# Mutating a minibinder against a bacterial protein-glutamate methylesterase

The binder covers a surface where a target strand runs beside a helix bearing two methionines, with a proline-valine loop to one side and charged residues around the rim. The target is bacterial protein-glutamate methylesterase/protein-glutamine glutaminase, and the binder has 83 residues.

Target sequence: MSIENKITVVLVDDSSVIRGALARIIETDPNIEIVASVSNGEMAVSMAANKKPDVMILDIEMPVMDGLTALPKILEKSPKTKVVMFSALTAKGADTTIKAMALGAVECIVKPASSQDTGPGSEFHRYITGLINTLGGAHLLHTQPTRDDSKASPKQRDLPSPRTRSSGTFVHPEILAIGSSTGGPQALFKVLKNVGTVNIPIVITQHMPATFTKILAEHISQHANMPAQEGEDGMLVENGHIYVAPGGKHMGFKKENGALVVKLNDDAPENFCKPAVDVMMRSLVEIYQNKILCVILTGMGQDGLIGARQLHQLGGRILAQDKETSVVWGMPGAVATAEICDQILPIDDIGPAIKKIIG

Starting binder: MSEEELRRLQERLKSEFSDVIDEERFVVNVDDGRLYLLLMIDPSDERDREIAERLESILRRYEDHAKFEWFKGDLIVEIRADR

A model of the two together, with the target as the first chain:
């Protein structure tokens, strides 16, 4: 009998129909085991203590104890459990989900509109199993992919390269661009609170669906010392303001009469993401050249790597969140292993570093 | 069946089981006219099976108002008051 290193999952939702549907989808993946299925937050806290699962899928509205109340108790009993919110695609659901992310939930799954959207091969099926594998794969971080092996030593690959500018001069950023995904909202709140105020624009691409990004911008306004809003096509980009790319579109920019304005587009997903960090970065590089500070925070995948490489070649500045503080060291790990970062920092040091660079 | 009867059932269940199973493995709440129960057992353990059988015996009189769900040794029960 082989020893199995399956990713353990607990399902928490007051609907047995929903828990059954999720179980059927999730159990198709041989790397995943559902170890419990319970109907309220109090039971979820007990399961956190008893099962210490890798991943918990947590509904918000439940009898006895709702998901927001349960979440800090769950994390107290099992600090390593990655909690994913299961949310309706509504303004109220988005608001509650963003609050949960501020409390330590790492991602959300939007409830499908129809059960027909959940069958084998569906986008939902691939998304949920991919997310669980990524979050559960965090405990397997010592495992290296074999298909892209490098002959370079670990020191050369894992260390930030010294900055070498093509002109040998320091570049003062005129815009701050931030990219993030899984674990991103809490990381954004921490970074932006610690930045304080700066006299340049801040533009953000966080991988989130439509509806959620408007609510995220509202919550960023509450945590940051600068006003934040979701970008709209033609919107002026002003110094001292924060702009969040809308879910379901890409956010780029253009100059009009000496002013920077948001330019949204509805092009196909890039890097399987819409909005994509690379779309934002490519647009900014065209306008600002190297006068961009690029910050890559926690998230799945490699979105932002191409744009960060272009910026690095021009002598622009790049910060990445470190592995220890990242929920998923995918996006920041990609730029870090490309050896293009000025600094690789724990989350609490990124805001101060930004402030030091910008002034 | 009344919410008061559900609260008395909750008290009985806590009294009968608090000394035989850990509190993290046995949860009972009454909320808004419903009793919610979780029992976690190891099905291969004879003592745990006896606990589950005893619980089910107590709950048998409520089966027309109850939903029972078993999942890998975990039992979830919801009992509704008449209203």
């Amino acid at each position: 009998m082989s020893i199995e290193n399956k990713i353990t999952v607990v399902l928490v939702d007051d609907s047995s129909v929903i828990r059954g549907a999720l179980a059927r989808i999730i159990e198709t993946d041989p790397n995943i085991e559902i170890v419990a299925s319970v109907s309220n937050g109090e039971m979820a806290v007990s399961m956190a203590a008893n099962k210490k699962p890798d991943v918990m899928i947590l509904d918000i509205e439940m009898p006895v104890m709702d998901g927001l109340t349960a979440l800090p108790k769950i994390l107290e009993k099992s600090p390593k459990t990655k909690v994913v919110m299961f949310s309706a695609l509504t303004a109220k659901g988005a608001d509650t989900t963003i609050k949960a992310m501020a409390l330590g939930a790492v991602e959300c799954i939007v409830k499908p509109a129809s059960s027909q959207d959940t069958g084998p091969g569906s986008e939902f099926h691939r998304y949920i199993t991919g997310l669980i594998n990524t979050l559960g794969g965090a405990h397997l971080l010592h495992t290296q992919p074999t298909r892209d092996d490098s002959k370079a030593s670990p020191k050369q690959r894992d260390l930030p390269s010294p900055r070498t500018r093509s002109s040998g001069t320091f570049v003062h950023p005129e815009i701050l661009a931030i990219g993030s995904s899984t674990g991103g909202p809490q990381a954004l709140f921490k970074v932006l609170k610690n930045v304080g105020t700066v006299n340049i624009p801040i533009v953000i691409t966080q991988h989130m669906p439509a509806t959620f990004t408007k609510i995220l911008a509202e919550h960023i306004s509450q945590h940051a010392n600068m006003p934040a809003q979701e970008g709209e096509d033609g919107m002026l980009v002003e110094n001292g303001h924060i702009y969040v790319a809308p879910g379901g579109k890409h956010m780029g920019f253009k100059k009009e009469n000496g002013a920077l304005v948001v330019k949204l587009n509805d092009d196909a997903p890039e890097n399987f993401c819409k909005p994509a960090v690379d779309v934002m970065m490519r647009s900014l590089v065209e306008i600002y050249q190297n006068k961009i500070l690029c910050v890559i925070l926690t998230g799945m995948g490699q979105d932002g790597l191409i744009g960060a490489r272009q910026l690095h070649q021009l002598g622009g500045r790049i910060l990445a969140q470190d592995k220890e503080t990242s929920v998923v060291w995918g996006m920041p790990g990609a730029v870090a292993t490309a050896e293009i970062c000025d600094q690789i920092l724990p989350i609490d040091d990124i805001g101060p570093a930004i402030k030091k660079i910008i002034g | 069946m009344s919410e008061e009867e559900l609260r008395r059932l909750q008290e009985r269940l806590k009294s009968e089981f608090s000394d035989v199973i850990d509190e993290e493995r046995f949860v009972v709440n009454v909320d808004d006219g419903r009793l919610y129960l979780l029992l976690m057992i190891d099905p291969s353990d004879e003592r745990d099976r006896e606990i589950a059988e005893r619980l089910e015996s107590i709950l048998r009189r409520y089966e027309d108002h109850a939903k029972f769900e078993w999942f890998k040794g975990d039992l979830i029960v919801e009992i509704r008051a008449d209203r």

All structures and binding outcomes here are computational estimates, and none has been measured. Each step mutates the binder and is compared with the best design so far.

## Step 1: Phenylalanine in place of Tyr36

Tyr36, on the binder's second strand, rests against target Pro63 and Val64. With phenylalanine, predicted binding is essentially unchanged, so tyrosine stays. The new ring touches the same residues, suggesting that the hydroxyl adds little.

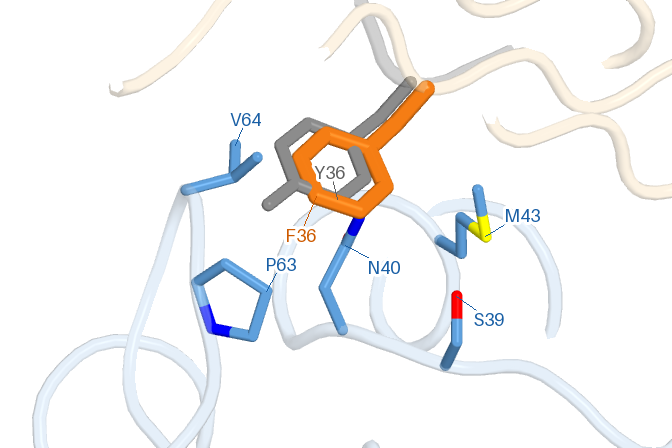
Phenylalanine (orange) in place of Tyr36 (gray), with target residues including Met43, Pro63 and Val64 in blue. Only one of the repeated predictions is pictured each time, with dashes for its possible hydrogen bonds; only those that persist from model to model count as bonds in the text.

## Step 2: Arginine in place of Glu56, proline in place of Arg61

Both positions lie in the binder's second helix, without lasting target contact. The pair ranks higher and is carried forward. Neither new residue engages the target, so contacts don't explain the gain, and neither mutation can be credited alone.

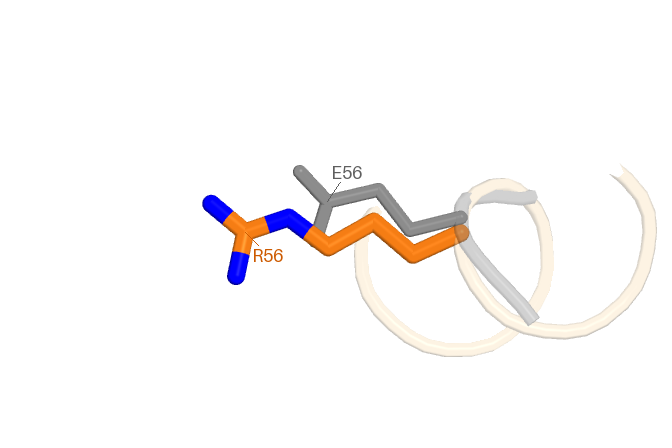
Arginine in place of Glu56, with no target residue near enough to draw.

## Step 3: Lysine in place of Glu24, alanine in place of Asp31

Glu24, in a binder loop, grazes target Ser46 and Ala49. Asp31, on the first strand, lies against target Val64 and hydrogen-bonds to its backbone. Predicted binding is much weaker, and both mutations are dropped.

Lys24 makes backbone hydrogen bonds to target Ser46 and Asn50 and contacts Ala49, while Ala31 loses the hydrogen bond and hardly reaches Val64. Lost contact there, or a positive charge near target Lys77, could be responsible.

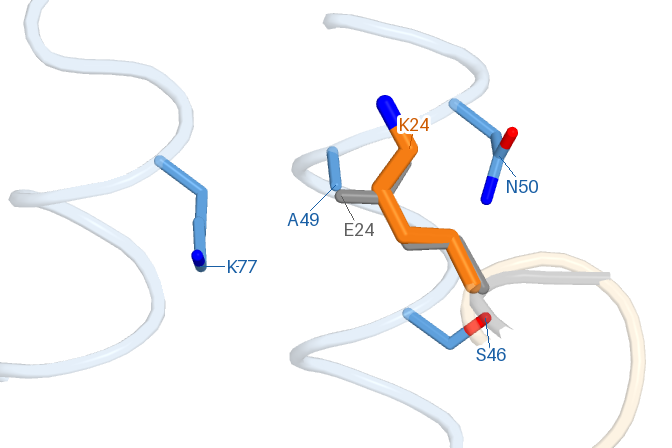
Lysine in place of Glu24, beside target Ser46, Ala49, Asn50 and Lys77.

## Step 4: Lysine in place of Glu24, arginine in place of Leu38

Glu24 only brushes the target helix, whereas Leu38, on the second strand, nestles against target Val38, Met43 and Met47. This variant ranks far lower and is discarded. It has no reliably modelled binding position. A charge forced into that hydrophobic patch is a plausible cause, though Lys24 may contribute.

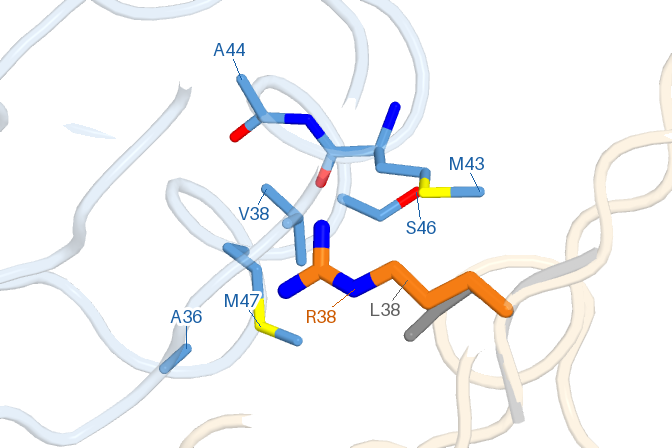
Arginine in place of Leu38, overlaid on the earlier design's pose near target Val38, Met43 and Met47.

## Step 5: Serine in place of Glu69, isoleucine in place of Phe71

On the binder's third strand, Glu69 forms a salt bridge with target Arg19, and Phe71 covers target Ile34 through Ser37. Predicted binding is sharply reduced, so neither mutation is kept. The binder can no longer be placed with confidence, perhaps because it gives up a charge pair and a broad aromatic surface together.

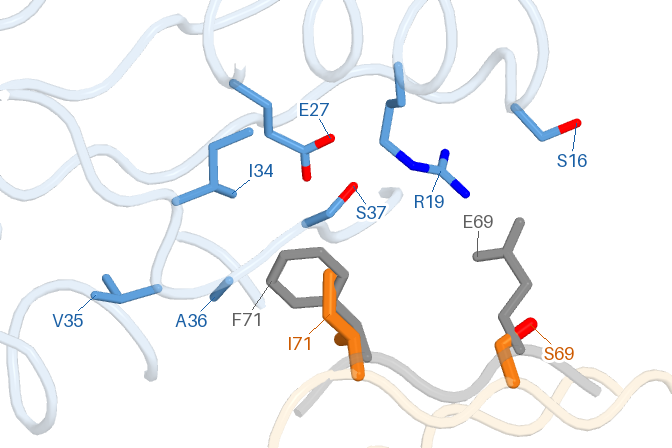
Serine in place of Glu69 and isoleucine in place of Phe71, near target Arg19 and Ile34 through Ser37.

## Step 6: Glutamine in place of Ile76

Ile76, on the fourth strand, touches target Val38 and Met43. Glutamine outperforms it in silico and joins the best design so far. It keeps those contacts and adds hydrogen bonds to the target backbone at Ser37 and Ser39, and to the Ser39 side chain. Its amide probably satisfies polar groups at the edge of the hydrophobic patch, which isoleucine cannot do.

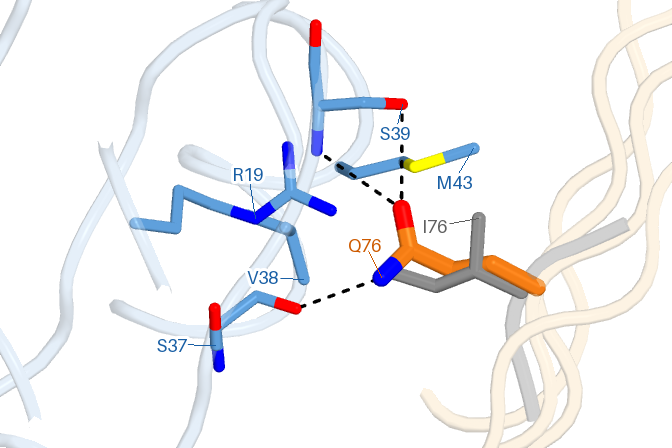
Glutamine in place of Ile76, with target Ser37, Val38, Ser39 and Met43.

## Step 7: Valine in place of Met40

Binder Met40 reaches from a loop to target Ser46, Met47 and Asn50. Predicted binding is stronger with valine, which is retained.

Val40 still touches Met47 and Asn50. Binder Glu24 now makes backbone hydrogen bonds to target Ser46 and Asn50, plus a salt bridge with Lys77. The shorter side chain may give that neighboring loop room to settle.

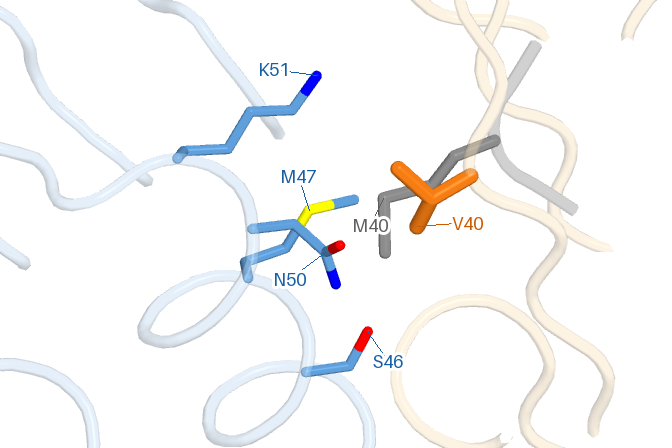
Valine in place of Met40, facing target Ser46, Met47, Asn50 and Lys51.

## Step 8: Proline in place of Val27, glutamate in place of Arg80

Val27, on the first strand, contacts target Glu42, while Arg80, on the fourth, has no consistent target partner. The ranking hardly moves, and the pair is left behind. Pro27 touches target Ser46 instead, and Glu80 stays out of the interface. Both sites seem tolerant, unless opposing effects cancel.

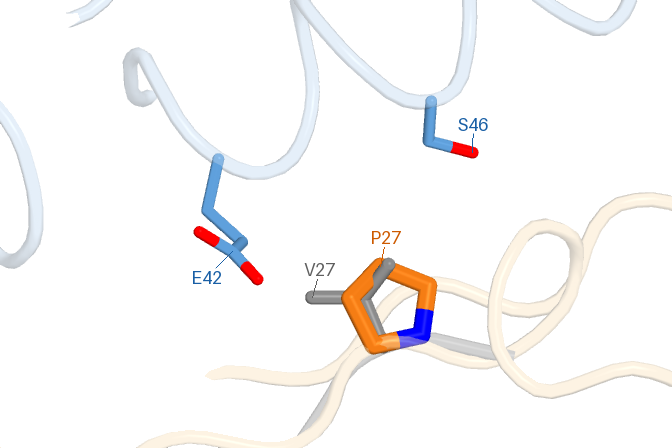
Proline in place of Val27, near target Glu42 and Ser46.

## Step 9: Glutamine in place of Glu24, leucine in place of Asp31

Glu24 now pairs with target Lys77 and bonds to Ser46 and Asn50, while Asp31 bonds to the target's Val64 backbone. The variant underperforms badly in silico and is rejected.

Gln24 keeps the backbone hydrogen bonds but loses the salt bridge. Leu31 touches Val64 without hydrogen bonding, and binder Asn29 gains a hydrogen bond to target Glu42. The missing charge pair may be the cost, but its effect can't be separated from leucine's.

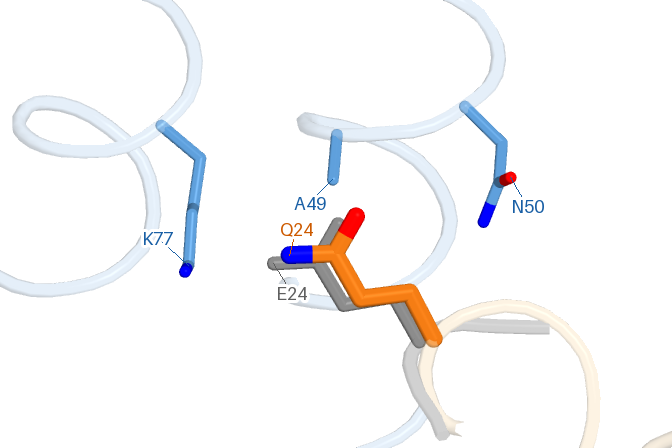
Glutamine in place of Glu24, with target Ala49, Asn50 and Lys77.

## Step 10: Histidine in place of Asp31

Here Asp31, the partner of target Val64, changes alone. Predicted binding stays about level, and aspartate remains. His31 leans on target Pro63 and Val64 without the backbone bond, while binder Asn29 bonds to target Glu42. The aspartate's hydrogen bond therefore looks replaceable, at least when other contacts compensate.

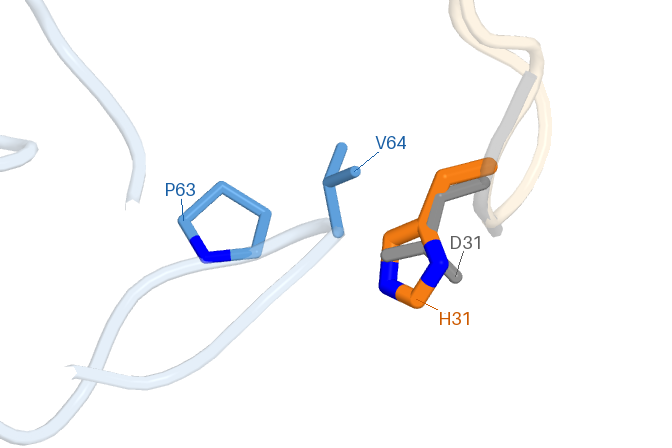
Histidine in place of Asp31, beside target Pro63 and Val64.

## Step 11: Methionine in place of Leu38, tyrosine in place of Glu69

Leu38 sits on target Val38, Met43 and Met47, and Glu69 pairs with target Arg19. The combination ranks much lower and is not adopted.

Met38 reaches only the methionines, and Tyr69 finds no stable contact. Binder Gln76 loses its bonds to target Ser39, although Asn29 gains one to target Glu42. Either the lost salt bridge or disturbed central packing could account for the drop.

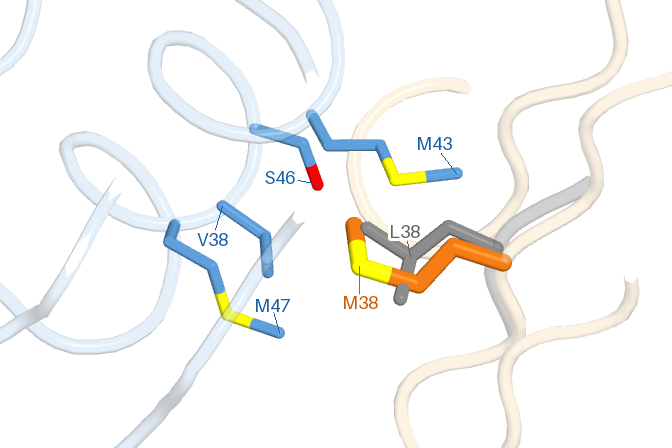
Methionine in place of Leu38, with target Val38, Met43, Ser46 and Met47.

## Step 12: Arginine in place of both Tyr36 and Lys72

Tyr36 lies against target Pro63 and Val64. Lys72, in a binder loop, forms a salt bridge with target Glu33 and bonds to the Ile34 backbone. Predicted binding is far weaker, so both original residues stay.

Arg72 preserves those interactions and adds target Val35, but Arg36 merely skims the surface. Binder Asp31 loses its hydrogen bond, Glu69 its salt bridge and Leu38 its contact with target Val38, while Asn29 bonds to target Glu42. Removing the ring is the likelier cause, though it isn't tested alone.

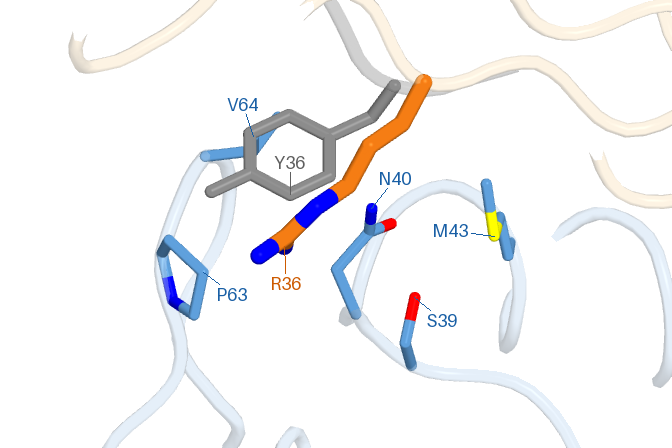
Arginine in place of Tyr36, near target Ser39, Asn40, Met43, Pro63 and Val64.

## Step 13: Aspartate in place of Glu24, isoleucine in place of Gln76

Glu24 reaches target Lys77, and Gln76 hydrogen-bonds to target Ser37 and Ser39. Predicted binding is reduced, and the pair is set aside. The shorter Asp24 keeps its backbone bonds and touches target Ala49 but lacks the salt bridge. Ile76 offers only packing, so the decline fits step 6, with Asp24 possibly contributing.

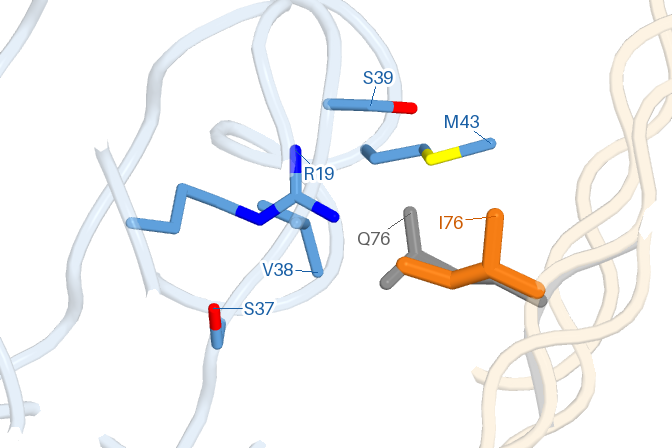
Isoleucine in place of Gln76, with target Ser37, Val38, Ser39 and Met43.

## Step 14: Serine in place of Asn29

Asn29, on the first strand, touches target Val64. Serine ranks about equally, so asparagine stays. Ser29 keeps that contact and hydrogen-bonds to target Glu42, while binder Leu38 loses touch with target Val38. These small changes may offset each other.

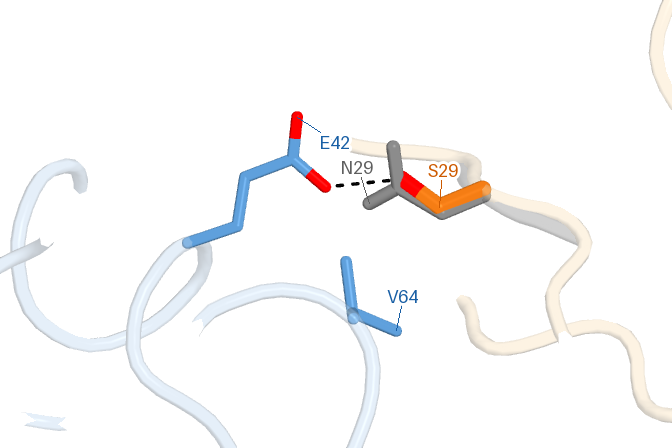
Serine in place of Asn29, beside target Glu42 and Val64.

## The final design and what the predictions favor

The overall best design carries Val40, Arg56, Pro61 and Gln76. It ranks far higher than the start, and its interface is confidently predicted.

Final binder: MSEEELRRLQERLKSEFSDVIDEERFVVNVDDGRLYLLLVIDPSDERDREIAERLRSILRPYEDHAKFEWFKGDLQVEIRADR

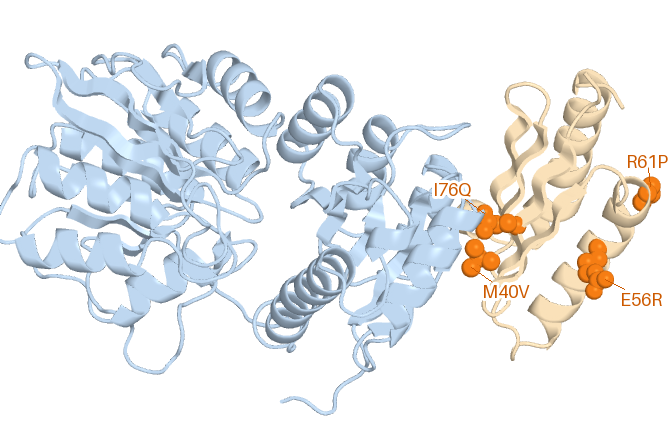
The final complex, with the target pale blue, the binder pale orange and the mutated side chains as orange spheres.

The predictions favor a hydrophobic center flanked by rings: binder Leu38 on target Val38, Met43 and Met47, tyrosine or phenylalanine at binder position 36 against target Pro63 and Val64, and Phe71 along the target strand. Single mutations support glutamine at binder position 76, bonding to target Ser37 and Ser39, and compact valine at 40.

Around the rim, they favor complementary charges, with binder Glu24, Glu69 and Lys72 facing target Lys77, Arg19 and Glu33, although that evidence comes from paired mutations. Binder Asp74 pairs with target Lys51 but is untested. Binder positions 27 and 29 appear tolerant, and 31 accepts histidine. The paired mutations suggest avoiding arginine at 36 or 38, loss of the ring at 71, and removal of either glutamate at 24 or 69.